User: What surface does this nanobody cover on its target, a zinc ribbon NADH pyrophosphatase domain-containing protein from Gemmatimonadota?

Target: MTNRTPRQWGRLKRAGGHGLRRGAWYPVLDESQQDVVTLDVNRQSVAVDRSIIELTSDKPHKWSVVRWSHREDEAKLAAQANLGPTYGVCPNCRGRANLNATDTQRKCQVCELLFEIDWGSSC

Starting nanobody: QVQLQESGGGLVQPGGSLRLSCAASGSTSGIDVMGWYRQAPGKQRELVAAIMSSGGTNYADSVKGRFTISRDNAKNTVYLQMNSLKPEDTAVYYCTALTDYEDRLYWGQGTQVTVSS

In silico complex, binder last:
């Protein structure tokens, strides 16, 4: 039973490496090991430490909210990413977009689907 | 992890040109922005040029029209072409990268550029 309909999804709890986009939900391929979760990252198996991954059995349907901070001497390069210090990650296509703090939902510019915003995200 | 390796620095006379290269390796698919900072003795580091994954570029006012940042996506390499160099361009130049999975920049070791008669 491989690469069928996923039953779980994983997202980084915090900034943490492995090349996983912050705020992005990835299908879980294997979570049978206590310390490791294997994610489907663009059709590649990526094993990550379970302690850094948030899991859900509900198909992602809300924008993740990512909040970043940079040191003052790094902020000018970071501003060039054309994303503010708070931005969203689409639950469907993992595309990123700036969010207005008063919005409760947002249409994704990439996949054009409308989703609510999970302002309680801790990505 | 991302590793950045600069090359191309050196000594050049005023009015001359140099081309800096920065090769990125490791988890490069998550890189949002690459760029160059420079730091002259006794000065704060300053952003010189940036290139976004979308292809857009931005430059410090002091280098506009003289420096050009570009990239070769197949090689994960960013270039800084520096023309019409002036003594005030003398500095250590650092390649930098911002990823979509960490809050801090990755930095190269730096390469010295000296513009002197």
């Amino acid at each position: 039973m491989t690469n069928r309909t996923p039953r779980q999804w994983g997202r980084l709890k915090r900034a943490g490496g492995h090349g996983l986009r912050r705020g992005a939900w990835y299908p879980v391929l294997d979570e049978s090991q206590q310390d490791v979760v294997t994610l489907d990252v663009n059709r590649q198996s990526v094993a990550v430490d379970r302690s850094i991954i948030e899991l859900t059995s509900d198909k992602p349907h809300k924008w993740s909210v990512v909040r970043w901070s940079h040191r003052e001497d790094e902020a000018k390069l970071a501003a060039q990413a054309n994303l503010g210090p708070t931005y969203g990650v689409c639950p469907n296509c993992r595309g990123r977009a700036n969010l207005n703090a008063t919005d409760t939902q947002r249409k994704c510019q990439v996949c054009e689907l409308l989703f609510e915003i999970d302002w309680g995200s801790s990505c | 992890q991302v590793q950045l390796q600069e090359s191309g620095g050196g000594l050049v006379q005023p009015g001359g040109s140099l081309r800096l290269s920065c090769a990125a390796s490791g988890s490069t698919s998550g890189i949002d922005v690459m760029g160059w900072y420079r730091q002259a003795p006794g000065k704060q580091r300053e952003l010189v040029a940036a290139i976004m994954s979308s292809g857009g570029t931005n430059y410090a006012d002091s280098v506009k029209g003289r420096f050009t940042i570009s990239r070769d996506n197949a090689k994960n390499t960013v270039y800084l072409q520096m023309n019409s160099l002036k003594p005030e361009d003398t500095a250590v130049y650092y390649c930098t990268a911002l990823t979509d999975y960490e809050d801090r920049l990755y930095w190269g070791q730096g390469t010295q550029v000296t513009v002197s008669s």

Advisor: It covers the target's helix around D73 to A81, loops bearing G16 to R22 and W68 to H70, and R96 on a strand. Numbering is sequential along each chain, with no antibody scheme. All structures and effects of substitutions here are computed, not measured.

User: The binder's T96, in CDR3, only grazes the target's L77. Hypothetically, would T96I make binding worse or better?

Advisor: Much worse, by prediction. No reliable binding pose emerges. So faint a contact doesn't explain the loss, though threonine may help support the loop.

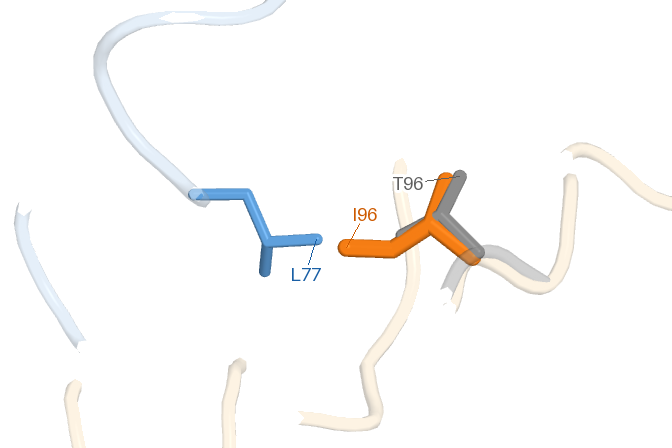
T96I laid onto the earlier pose near target L77, with the old side chain gray, the new one orange and target residues blue. In every panel, a dashed line is a polar contact in that particular model; the description keeps to bonds found in a majority of the models.

User: The binder's L98, also in CDR3, rests against target A78. Is the L98P variant a stronger binder than the baseline?

Advisor: No, it is predicted to be far weaker, with no dependable placement. Proline restricts the backbone and lacks leucine's reach, which could disturb both the loop and its contact with the helix.

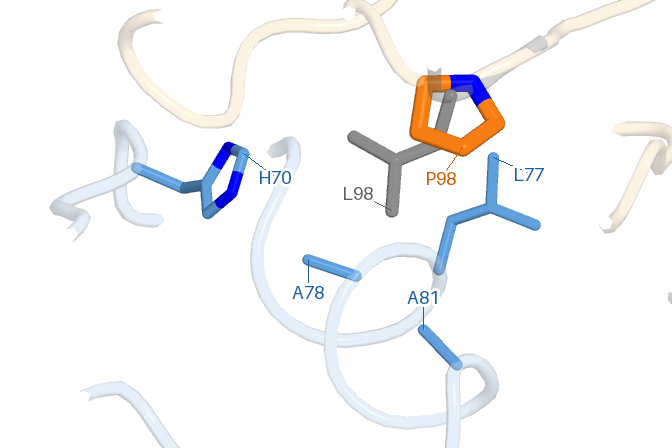
L98P laid onto the earlier pose, with target H70, L77, A78 and A81.

User: In CDR2, M52 lies against target Q80. Assuming M52Y were built, would it beat the baseline?

Advisor: Probably not; it is expected to fall far short. Its pose is uncertain, and a rigid aromatic ring may be too bulky beside this end of the helix.

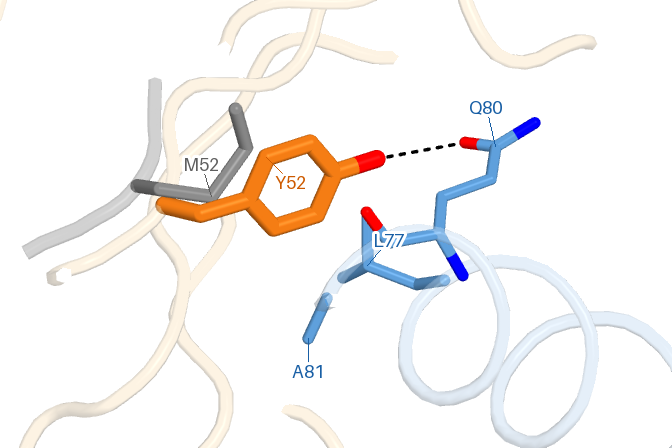
M52Y with target L77, Q80 and A81.

User: In CDR3, D100 forms a salt bridge with target R21 and a backbone hydrogen bond with target R22. Should D100Q be considered a downgrade?

Advisor: Yes, a predicted downgrade, without a trustworthy pose. Glutamine gives up the charge that pairs with R21 and presumably offers little in exchange.

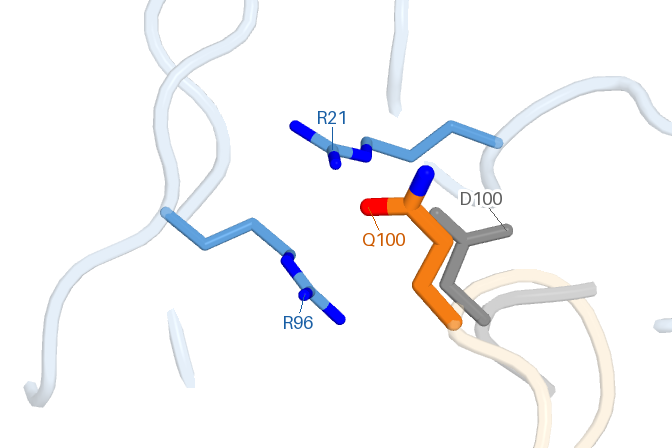
D100Q laid onto the earlier pose, with target R21 and R96.

User: The binder's D103 makes a salt bridge with target R22, touches W68 and has a backbone hydrogen bond involving H70. Would D103V hurt or help?

Advisor: It hurts badly in the prediction, leaving the binding mode unresolved. Valine cannot pair with arginine, so an acid probably matters here.

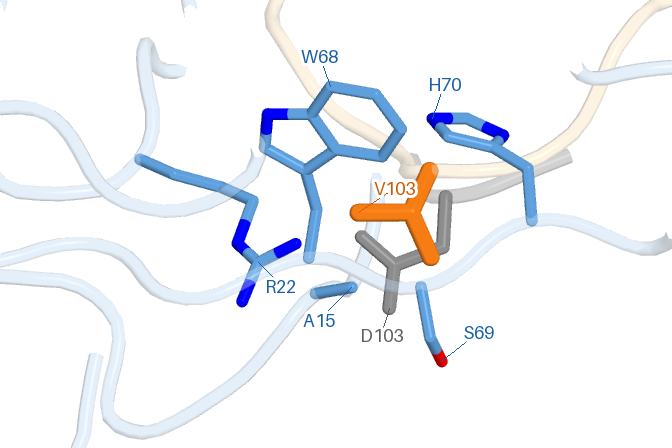
D103V laid onto the earlier pose, with target A15, R22, W68, S69 and H70.

User: The binder's D32, in CDR1, pairs with target R96, T99 has no steady contact, and D100 and D103 pair with target R21 and R22. Is D32E+T99D+D100Y+D103E stronger than the baseline?

Advisor: Yes, it is predicted to be stronger and becomes the baseline. Y100 trades R21 for a patch of target W68, A81, L83, Y87 and R96. E32 and E103 keep their salt bridges, E103 also meets A15, and D99 just brushes W68. The binder's L98 gains contact with target L77, while its Y37 and L105 lose theirs. An aromatic ring plausibly suits that largely hydrophobic patch, but no single substitution can take the credit.

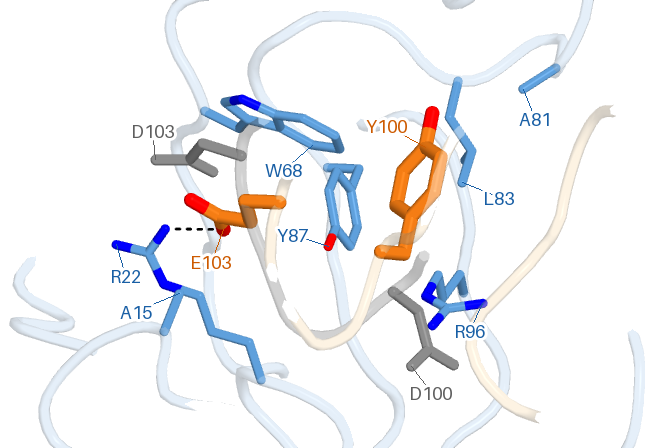
D100Y and D103E with target A15, R22, W68, A81, L83, Y87 and R96.

User: In CDR3, L105 now leans on target D73 and E74. If L105K were made, would it outdo this baseline?

Advisor: Probably not; predicted binding drops sharply and no convincing pose remains. Lysine looks attractive beside two acids, but leucine's branched, nonpolar shape may count for more than charge.

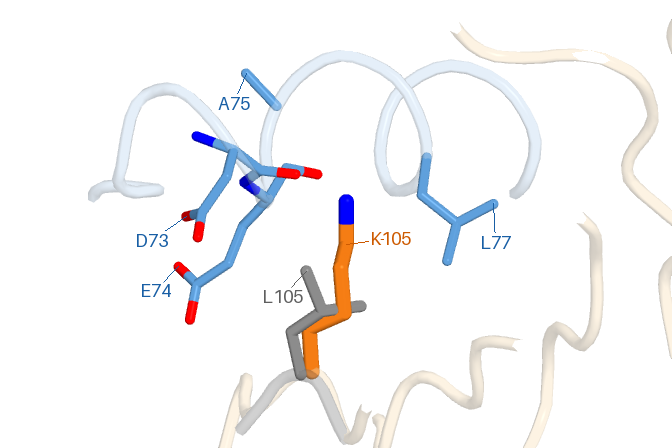
L105K laid onto the earlier pose, with target D73, E74, A75 and L77.

User: The binder's E32 and E103 pair with target R96 and R22, Y100 covers the W68 patch, and R104 skims target W68 and E74. Is E32D+Y100D+E103D+R104S a step down?

Advisor: Yes, a large one by prediction, with no settled pose. Losing the ring and shortening both acids may undo the earlier gain, though R104S could also contribute.

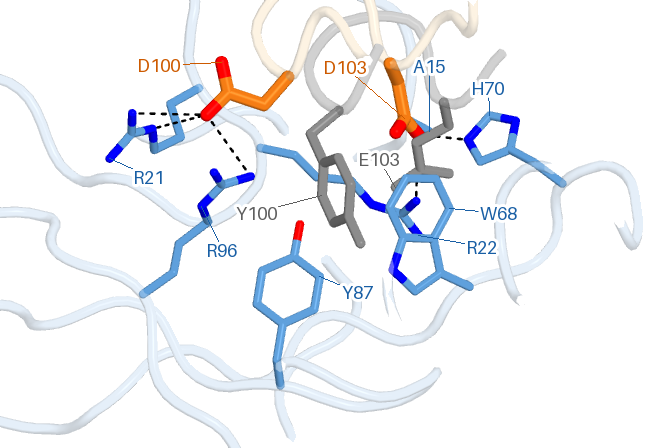
Y100D and E103D with target A15, R21, R22, W68, H70, Y87 and R96.

User: The binder's V33 touches target L77, Q80 and A81, and A50 touches Q80. L98 meets target W68, E74, L77 and A78, and Y100 fills its patch. Would V33L+A50P+L98S+Y100N bind worse or better?

Advisor: Far worse, as modelled, and it cannot be placed reliably. Two large side chains become small polar ones, while leucine and proline may fit poorly against the helix. Their effects cannot be separated.

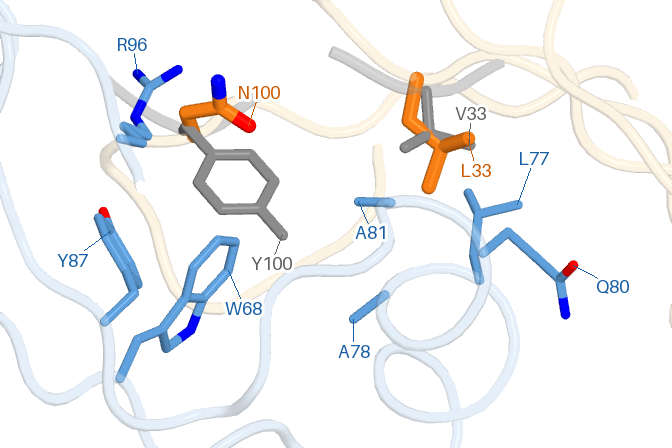
Y100N and V33L laid onto the earlier pose, with target W68, L77, A78, Q80, A81, Y87 and R96.

User: The binder's N58 hydrogen-bonds to target Q80, D99 and R104 lightly touch target W68, and L105 sits against target D73 and E74. Is N58V+D99R+R104I+L105A stronger than the baseline?

Advisor: No, it is computed to be much weaker, with no clear pose. Valine cannot make asparagine's hydrogen bond, alanine offers less surface, and CDR3's charges are rearranged. Any of these could be responsible.

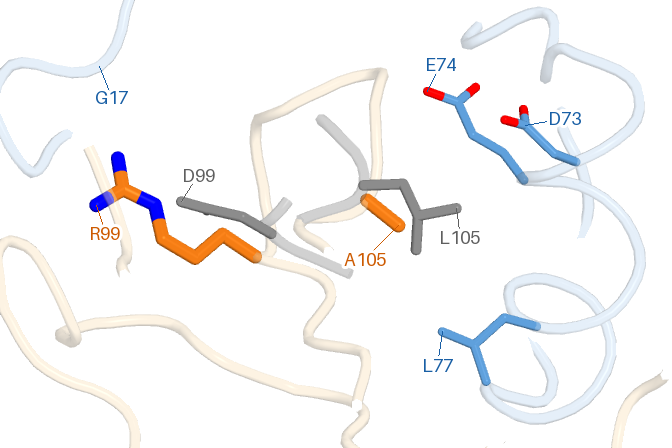
L105A and D99R laid onto the earlier pose, with target G17, D73, E74 and L77.

User: In CDR3, Y101 lies along target G19, L20 and R21. Assuming Y101I were built, would it beat the baseline?

Advisor: Most likely, yes, going by the prediction, so it is carried forward. I101 keeps the G19 contact and recovers a backbone-to-backbone hydrogen bond with target G16 that the starting design had. The smaller side chain may let the two loops settle together.

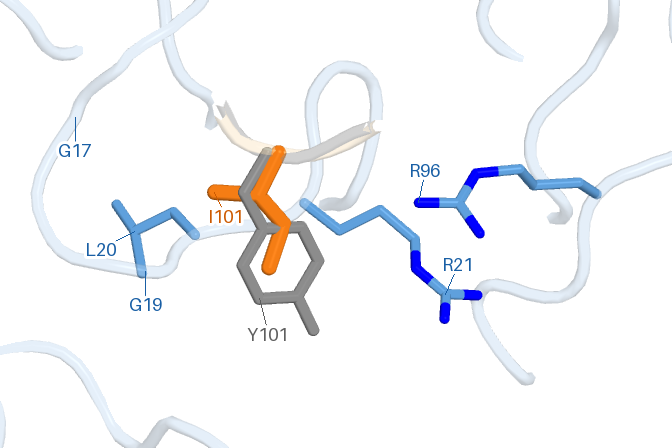
Y101I with target G17, G19, L20, R21 and R96.

User: In CDR2, A50 rests against target Q80. Should A50G count as a downgrade?

Advisor: Yes, a predicted downgrade. G50 hardly reaches Q80. Elsewhere, the binder's E32 gains packing against target R96 while E103 loses it against R22. Alanine's methyl group probably fills a small space beside the helix.

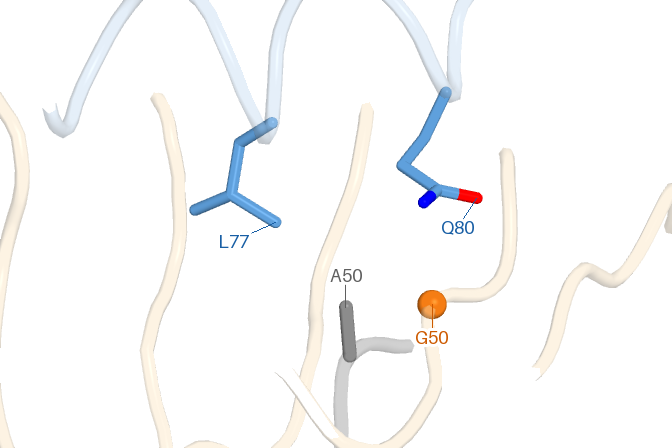
A50G with target L77 and Q80.

User: The binder's M52 now touches target Q80 and A81. Hypothetically, would M52N worsen binding or improve it?

Advisor: It improves predicted binding, making this variant the baseline. N52 hydrogen-bonds to the target's Q80 backbone and to N82. The binder's S53 and S54 also bond to N82, and Y100 to the target's L83 backbone. A short polar side chain seems to suit the helix end, where backbone groups are exposed, better than methionine or tyrosine.

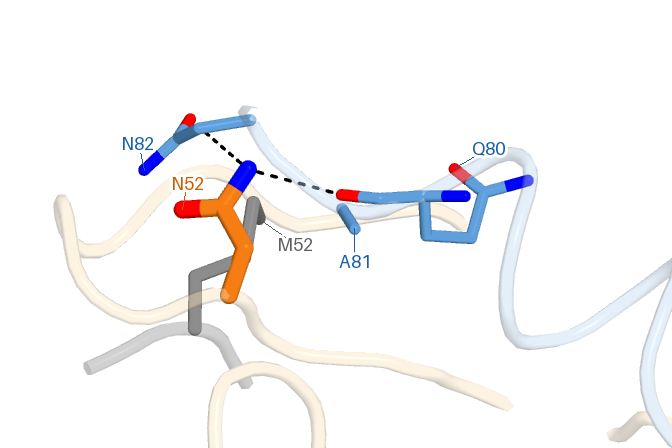
M52N with target Q80, A81 and N82.

User: The binder's G35 grazes target L77, S53 and N58 bond to target N82 and Q80, and L98 touches target W68, E74 and A78. Is G35L+S53G+N58R+L98I stronger than the baseline?

Advisor: No, far weaker by prediction, and the pose shifts. L35 brushes target A81, G53 loses N82, R58 bonds to the Q80 backbone, and I98 loses E74. The binder's V33 slides from the helix to target N82, while Y37 engages L77. Added bulk may displace the helix, but the cause is not isolated.

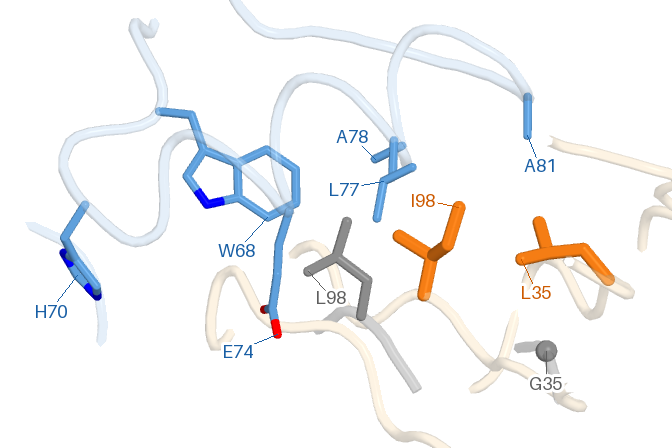
L98I and G35L with target W68, H70, E74, L77, A78 and A81.

User: The binder's N52 and S54 bond to target N82, Y100 to the target's L83 backbone, and I101 to its G16 backbone. Would N52Q+S54G+Y100F+I101Y beat the baseline if built?

Advisor: Probably not; it is expected to trail by a wide margin. Q52 keeps a bond to the target's Q80 backbone, but positions 52 to 54 all lose N82. F100 stays in the patch without the L83 bond, and Y101 touches target G19 and R21 without the G16 bond. These lost hydrogen bonds together offer a likely explanation.

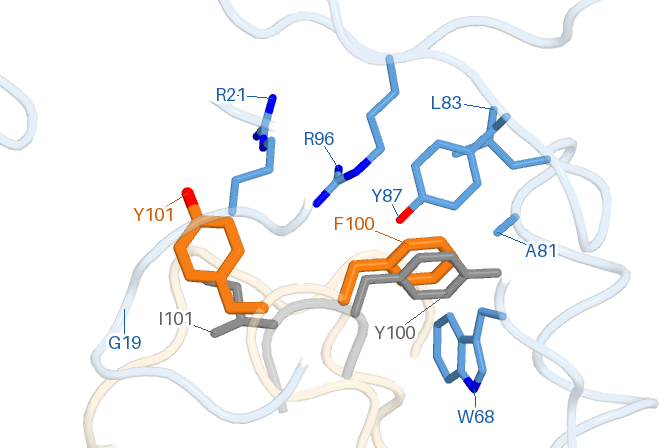
Y100F and I101Y with target G19, R21, W68, A81, L83, Y87 and R96.

User: The binder's L105 still lies against target D73 and E74. Is L105N a downgrade?

Advisor: Yes, it is modelled as one. N105 touches only E74. Together with the lysine result, this suggests that nonpolar bulk serves better here than a polar group.

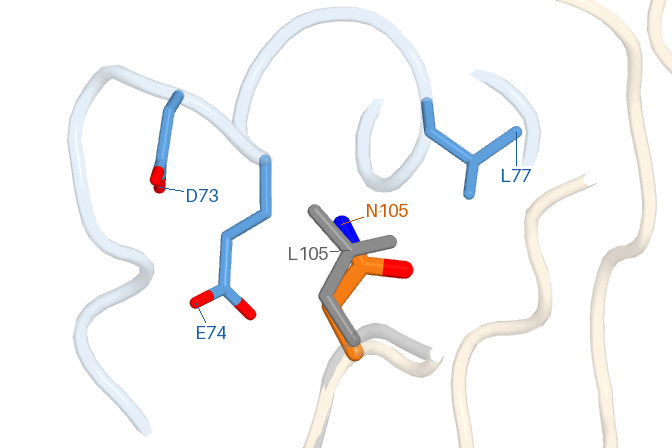
L105N with target D73, E74 and L77.

User: Which design is best overall?

Advisor: The one carrying D32E+M52N+T99D+D100Y+Y101I+D103E. Its interface is confidently modelled, and it is predicted to bind far better than the starting nanobody.

Final sequence: QVQLQESGGGLVQPGGSLRLSCAASGSTSGIEVMGWYRQAPGKQRELVAAINSSGGTNYADSVKGRFTISRDNAKNTVYLQMNSLKPEDTAVYYCTALDYIEERLYWGQGTQVTVSS

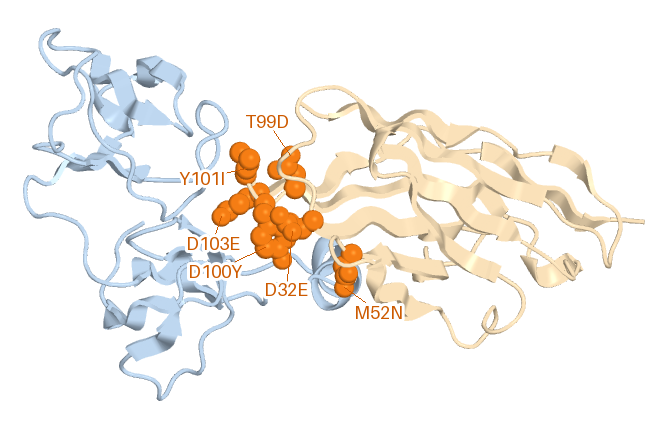
The whole final complex, with the target pale blue, the binder pale orange and side chains that differ from the start as orange spheres.

User: So what does this target want from a binder?

Advisor: The predictions favor close packing along its helix, from the binder's V33, A50, L98 and L105, with N58 bonding to target Q80. At the helix end, they favor short polar side chains, the binder's N52, S53 and S54, gathered around target N82.

They also favor tyrosine at binder position 100 against target W68, A81, L83 and Y87, and acids at 32 and 103 for target R96 and R22, although the tyrosine and both glutamates arrive together, so their separate worth is uncertain. Isoleucine at 101 suits the target's glycine-rich loop.

They disfavor glycine at binder position 50, a bulky ring at 52, isoleucine at 96, proline at 98, valine in place of the acid at 103, and lysine or asparagine at 105, even with the target's acids next door.